The target is a DUF1488 family protein from Sphingomonas, with this sequence: MAQGQIEIDNNSILDNIDAELVEFTAEVDGDDYEFAVQYDLLEALSGDRPDGDGVEMLNRFIDQVSDAALSALSRNSDANPIVVSEADLE

The starting design is a 77-residue minibinder: SNDENARITLTDKDGNVFVLESADEIEAFFNERIAKEALRQEAYELAKQLFKEAESDIAREIGKDYIVITQLLLRQQ

Structure prediction before any mutation:
């Protein structure tokens, strides 16, 4: 399990349909980071690939996405954006 | 390309039905709404409806464009 606390800026959540990513900024332990959640991750959680509803799907699974984002940050804190993949759900 | 294939019917949250028969009509419909701050949330919902329900690549691409545009406009409010 990733450690730390994440505070997602709900107003930053953006469905980047062309890139098949849902992007957001979040504060983790006082520092700001940009995250990109892959559609594959959201599909693994929901059983359906996002199809115009990526923002809603990210919000629906916000707790699981938050945990995966912390895991991805631990794995590669120097990335910009930090890509959160299906593997980070473990 | 033949804009007649862009025909779409959109239904808003109040049950009002809009029949849009070309790419130009679809764009005018959304541009009118996004110009008004109070209508942008509904425009976002209608853009998602268009993207999911479009039967043509042209209409689907317009839906995608307005999903992005409305998200950005709503973020700035």
């Amino acid at each position: 399990m990733a450690q730390g606390q994440i505070e997602i800026d709900n107003n930053s959540i953006l469905d980047n349909i062309d890139a098949e990513l849902v992007e957001f900024t979040a504060e983790v332990d006082g520092d700001d980071y940009e995250f990109a959640v892959q559609y594959d991750l959201l599909e693994a959680l929901s059983g359906d690939r996002p199809d115009g509803d990526g923002v809603e799907m990210l919000n629906r699974f916000i707790d699981q996405v938050s945990d995966a984002a912390l895991s991805a940050l631990s794995r590669n804190s120097d990335a910009n954006p930090i890509v959160v993949s299906e593997a980070d759900l473990e | 390309s033949n804009d007649e294939n862009a025909r779409i019917t959109l239904t808003d949250k109040d049950g009002n039905v809009f029949v849009l028969e070309s790419a130009d009509e679809i764009e005018a419909f959304f541009n009118e709404r996004i110009a008004k701050e109070a209508l942008r949330q509904e425009a976002y919902e209608l853009a998602k409806q268009l993207f999911k329900e479009a039967e043509s690549d042209i209409a689907r691409e317009i839906g995608k464009d307005y999903i992005v545009i409305t998200q950005l406009l709503l973020r700035q409010q």

The site has two parts. Target residues N11 to D18 offer backbone groups for hydrogen bonding and the hydrophobic side chains of L14 and I17. Nearby lies an acidic patch, formed by the target's D51–G52–D53 loop and E56. The binder meets this surface with helices 2 and 3.

Read every effect on binding here as a prediction, drawn from structures that are computed rather than measured. Each design is made from, and compared with, the best one so far, called the baseline.

## Design 1: R75→D

Binder R75, in helix 3, rests against target N11 and S12 and hydrogen-bonds to their backbone. With aspartate in its place, predicted affinity is far lower, and the model finds no reliable placement for the binder. Aspartate is short and cannot donate hydrogen bonds to backbone carbonyls as arginine can, which probably explains the loss.

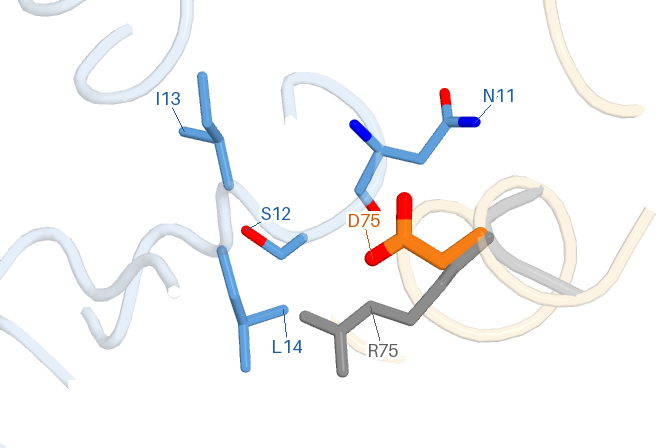
R75→D overlaid on the baseline pose near target N11 to L14, with the old side chain gray, the new one orange and target residues blue. Dashes in these pictures mark polar contacts in a single prediction; the description keeps to bonds found in a majority of the models.

## Design 2: I67→N, Q71→M, R75→F

Along binder helix 3, I67 touches target I17, Q71 touches target L14 and hydrogen-bonds to the D15 backbone, and R75 holds the backbone of target N11 and S12. The edited design is much less likely to bind, by the model. Its pose is uncertain. A hydrophobic contact turns polar while two hydrogen-bonding side chains turn nonpolar, and any of these could be responsible.

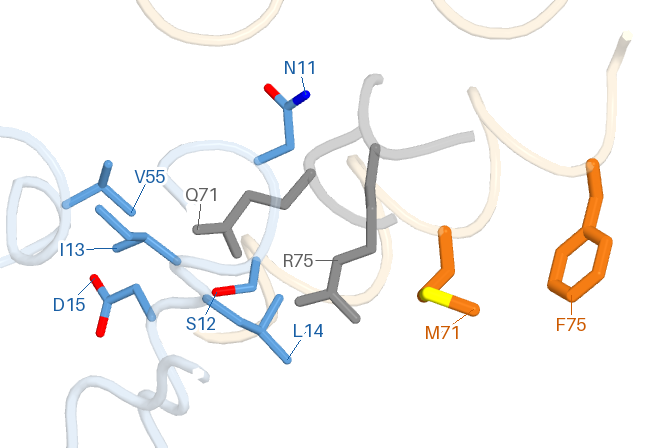
R75→F and Q71→M overlaid on the baseline pose, with target N11 to D15 and V55.

## Design 3: Q71→Y

Only binder Q71 changes, the residue that lies against target L14 and bonds to the D15 backbone. The edit is predicted to be strongly deleterious, leaving no dependable complex. A rigid tyrosine ring probably cannot put its hydroxyl where the glutamine amide sits.

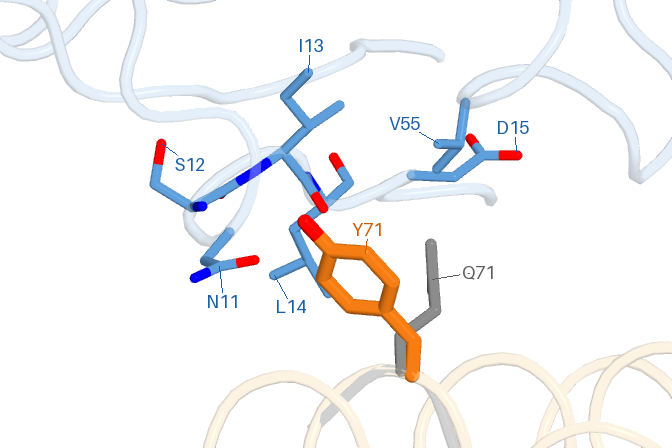
Q71→Y overlaid on the baseline pose beside target L14, D15 and V55.

## Design 4: F51→N

Binder F51, in helix 2, spans both parts of the site, touching target I17, D51 and G52. Predicted affinity decreases sharply with asparagine, and no clear binding mode emerges. The small polar side chain may leave the ring's space unfilled without supplying a strong interaction of its own.

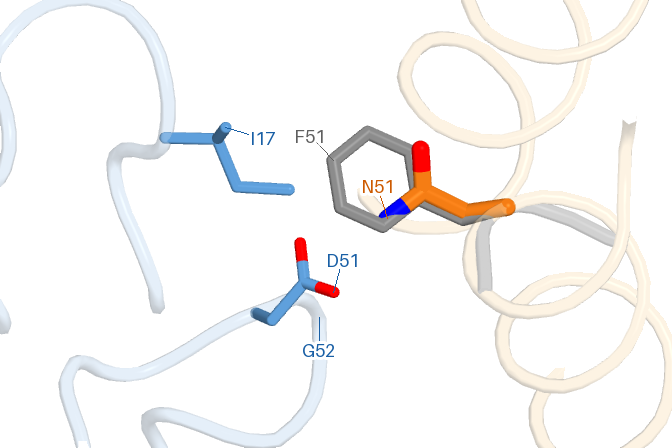
F51→N overlaid on the baseline pose, with target I17, D51 and G52.

## Design 5: Q71→R, L72→W, R75→N

Binder Q71 and R75 hydrogen-bond to the target backbone, while their helix 3 neighbor L72 only grazes target L14. Together, the edits give a far lower predicted affinity. The model cannot place the binder with confidence. Disturbed backbone bonds are a plausible cause, although the bulky tryptophan cannot be judged separately.

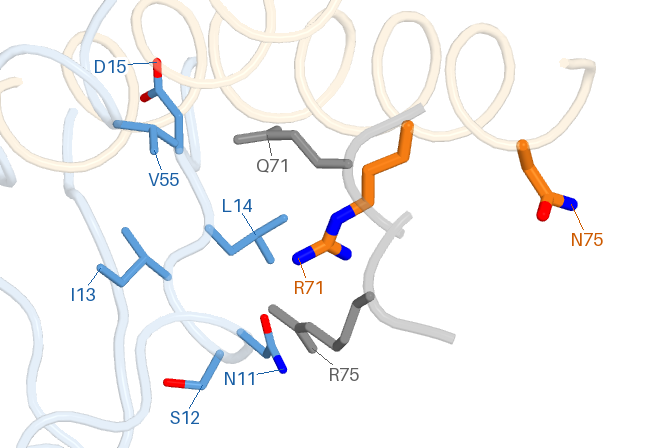
Q71→R and R75→N overlaid on the baseline pose, with target N11 to D15 and V55.

## Design 6: F51→T, R60→Q, Q71→H

Binder F51 covers target I17, D51 and G52, R60 in helix 3 forms a salt bridge with target D51, and Q71 bonds to the target's D15 backbone. By the model, this combination is far less likely to bind. No trustworthy pose remains. Packing, charge pairing and hydrogen bonding may all suffer, so the cost of losing R60 alone is unknown.

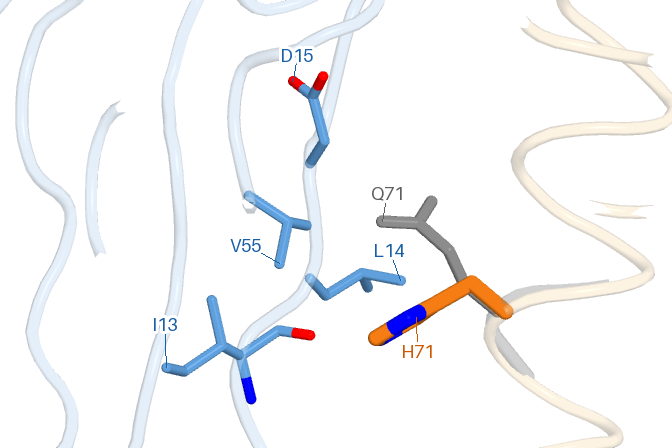
Q71→H overlaid on the baseline pose, with target I13, L14, D15 and V55.

## Design 7: V68→Y

The baseline is still the starting design, where binder V68 in helix 3 scarcely reaches target D15. With tyrosine there, predicted affinity increases. Y68 lies against target L14, and the added hydrophobic contact seems to outweigh the loss of a salt bridge between binder K52 and target D53. This design becomes the baseline.

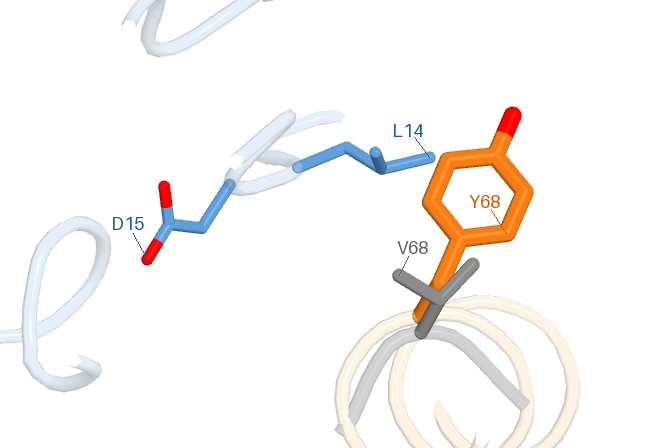
V68→Y beside target L14 and D15.

## Design 8: Y44→D

Binder Y44, in helix 2, hydrogen-bonds to target E56. Aspartate here is predicted to be highly deleterious, and the binding mode becomes uncertain. The likely costs are the loss of tyrosine's bulk and reach, plus a new negative charge facing an acidic patch.

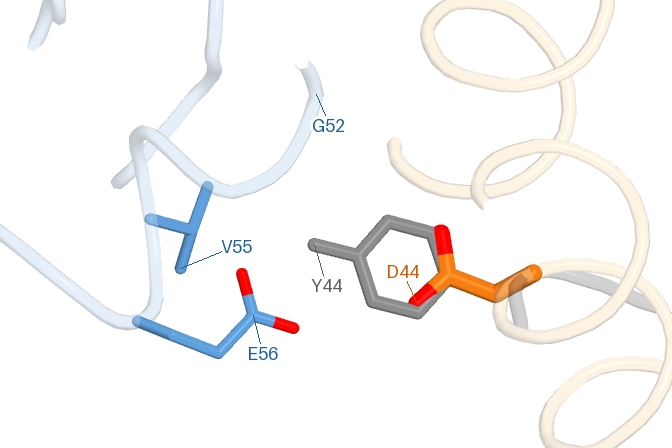
Y44→D with target G52, V55 and E56.

## Design 9: E27→I

Binder E27 sits in helix 1 and makes no lasting contact with the target. The edit is predicted to be neutral. Isoleucine also stays off the interface, which probably explains why. A close approach of like charges, binder E61 and target D18, disappears without evident benefit, and the edit is not kept.

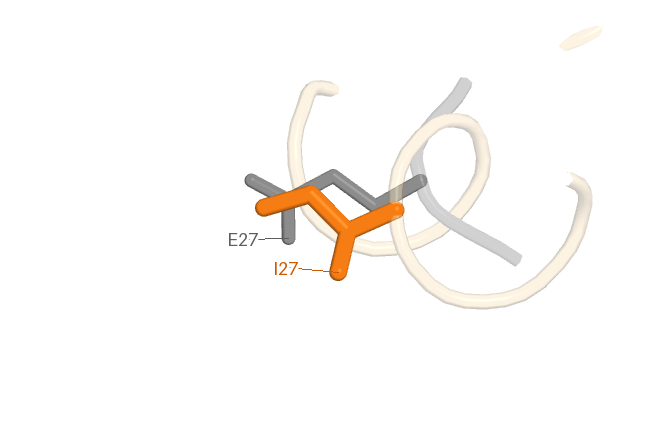
E27→I, with no target residue close enough to draw.

## Design 10: F51→N, K52→R, Q71→H

Binder F51 contacts target I17, D51 and G52, and K52 now only brushes target D51. Binder Q71 lies against target L14 and D15, keeping its backbone bond. Predicted affinity is much lower after these edits, with no well-defined complex. F51→N is damaging alone in design 4 and could suffice here, so little can be concluded about the other two.

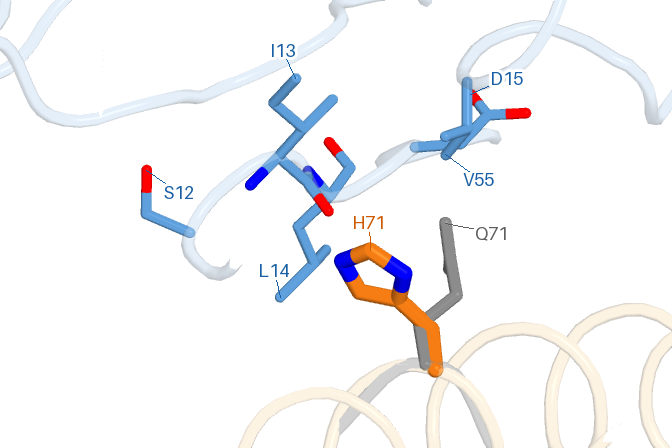
Q71→H overlaid on the baseline pose, with target S12 to D15 and V55.

## Design 11: Y44→N

Binder Y44, the hydrogen-bond partner of target E56, now becomes an uncharged amide. The design is much less likely to bind, by the model, and has no settled pose. Charge repulsion therefore cannot be the whole story at this position. Asparagine and aspartate are both short, which suggests that tyrosine's size or ring matters.

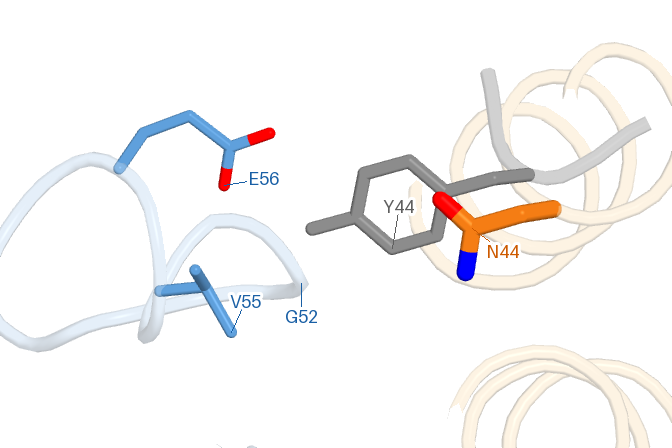
Y44→N with target G52, V55 and E56.

## Design 12: R40→W

Binder R40, in helix 2, has no persistent partner on the target. Tryptophan at this position is predicted to be beneficial. It makes no stable target contact either, so the contacts do not explain the gain. W40 joins Y68 in the baseline.

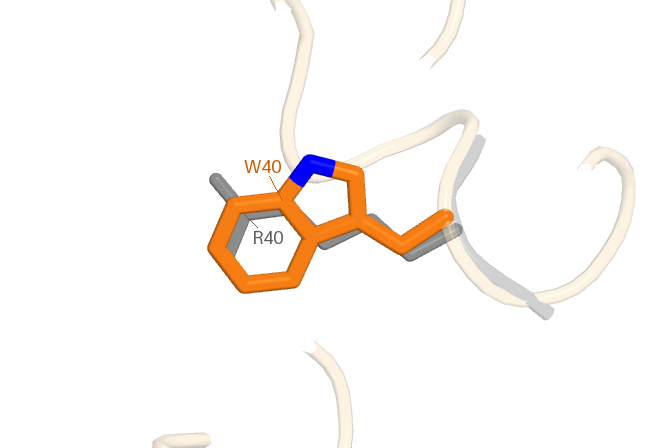
R40→W, with no target residue near enough to show.

## Design 13: Y44→H, K64→F, I67→M

Binder Y44 bonds to target E56. In helix 3, K64 and I67 both touch target I17, and K64 also forms a salt bridge with target D18. Predicted affinity decreases steeply, and the binder's position is unresolved. Phenylalanine cannot keep the salt bridge, but altered fit at the other two positions may matter as much.

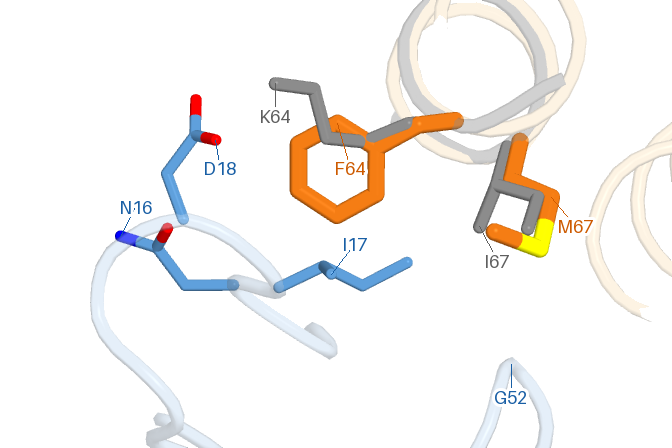
K64→F and I67→M overlaid on the baseline pose, with target N16, I17, D18 and G52.

## Design 14: I67→A

This edit changes only binder I67, which sits against target I17. It is predicted to be severely deleterious, and no convincing complex forms in the model. Alanine's methyl group probably leaves a gap where two branched hydrophobic side chains meet in the baseline.

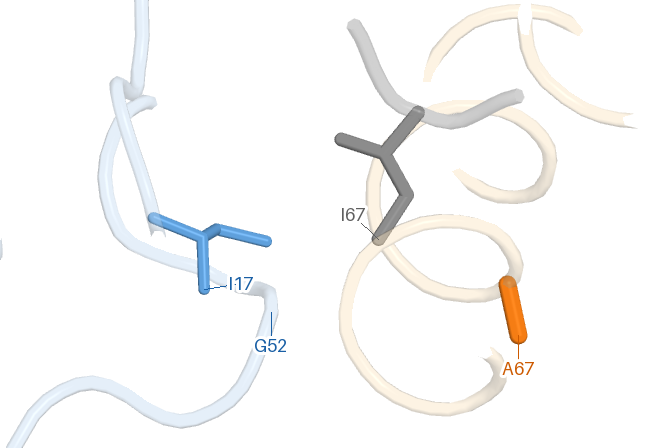
I67→A overlaid on the baseline pose, with target I17 and G52.

## Design 15: F51→M

Methionine replaces the binder ring that touches target I17, D51 and G52. Predicted affinity is far lower. M51 reaches the same residues, but binder K48 loses its packing against target E56, as does binder K64 against target D18. A flexible chain may support the surrounding interface less well than a ring, though the contacts only partly explain so large a drop.

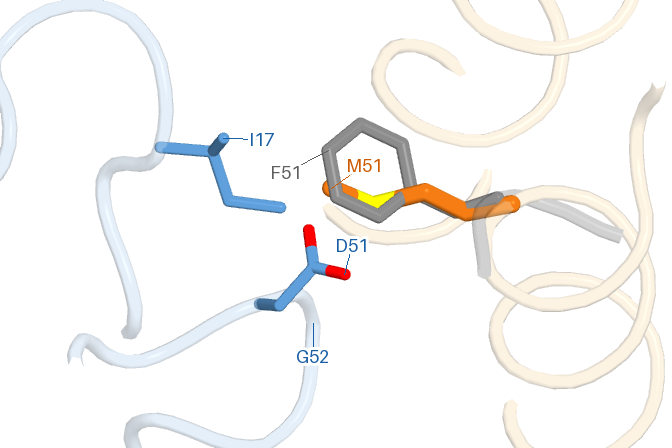
F51→M with target I17, D51 and G52.

## Design 16: K48→R, Y68→V, Q71→Y

Binder K48, in helix 2, touches target G52 and forms a salt bridge with E56. Binder Y68 and Q71 both contact target L14, and Q71 bonds to the D15 backbone. By the model, the result is far less likely to bind, and its pose is unreliable. Q71→Y is harmful alone and Y68→V reverses an earlier gain, so K48→R need not be at fault.

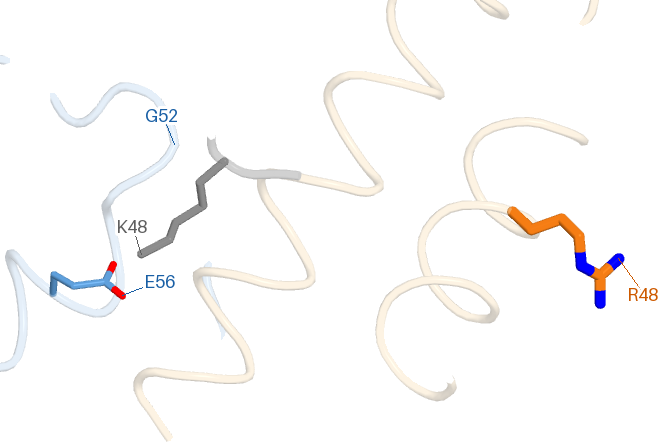
K48→R overlaid on the baseline pose, with target G52 and E56.

## Design 17: K48→I, F51→R, Y68→Q

In the baseline, binder K48 engages target G52 and E56, F51 covers target I17, D51 and G52, and Y68 rests on target L14. With all three edited, predicted affinity is higher, and the edits are kept.

Binder R51 lies against target D51 and forms a salt bridge with it, I48 retains contact with target G52, and Q68 only skims target D18. Elsewhere, binder I67 gains contact with target G52. Target E56 loses its hydrogen bond from binder Y44, but also its unfavorable closeness to binder E45.

Unlike asparagine, threonine or methionine, arginine at position 51 offers a charge complementary to the acidic loop, which may compensate for the missing ring. No design isolates it, however, so the gain belongs to the combination.

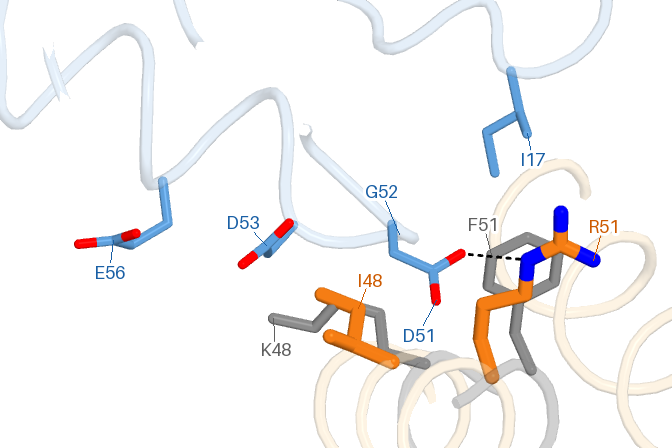
F51→R and K48→I with target I17, D51, G52, D53 and E56.

## The final design

Design 17 is the best overall, with far higher predicted affinity than the start. Its net edits are R40→W, K48→I, F51→R and V68→Q, and its interface is modeled with confidence.

Its sequence is: SNDENARITLTDKDGNVFVLESADEIEAFFNERIAKEALWQEAYELAIQLRKEAESDIAREIGKDYIQITQLLLRQQ

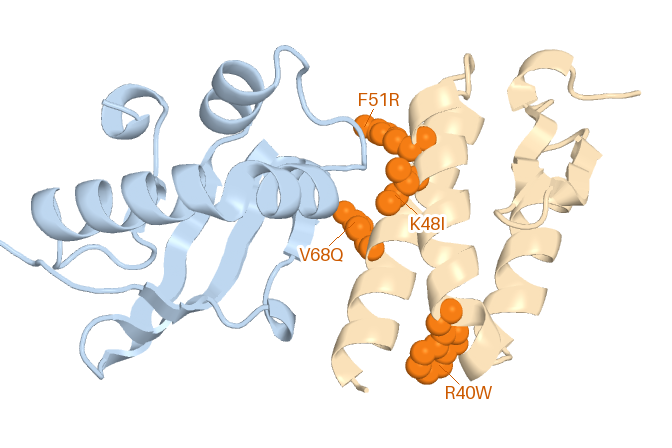
The final complex, with the target pale blue, the binder pale orange and side chains that differ from the start as orange spheres.

## What this target wants

Along the target's N11 to D18 stretch, the predictions favor long polar side chains that reach the backbone, next to snug hydrophobic packing. In the final design, binder Q71 bonds to the backbone of target D15, and R75 to that of target N11 and I13. Binder I67 supplies a branched hydrophobic surface for target I17 and G52.

Opposite the acidic residues, the favored design carries positive charge. Binder R51 and R60 pair with target D51, K52 again pairs with target D53, and K64 with target D18, although none of these bridges is tested alone. Binder position 51 does best with phenylalanine or, alongside I48 and Q68, arginine. Tryptophan at binder position 40 helps for reasons unknown, while tyrosine at 68 improves on valine but is not essential.

The predictions argue against aspartate at binder position 75, tyrosine at 71, alanine at 67, and asparagine or methionine at 51. They also favor keeping binder Y44 over a short polar residue, even though the final design does without its hydrogen bond.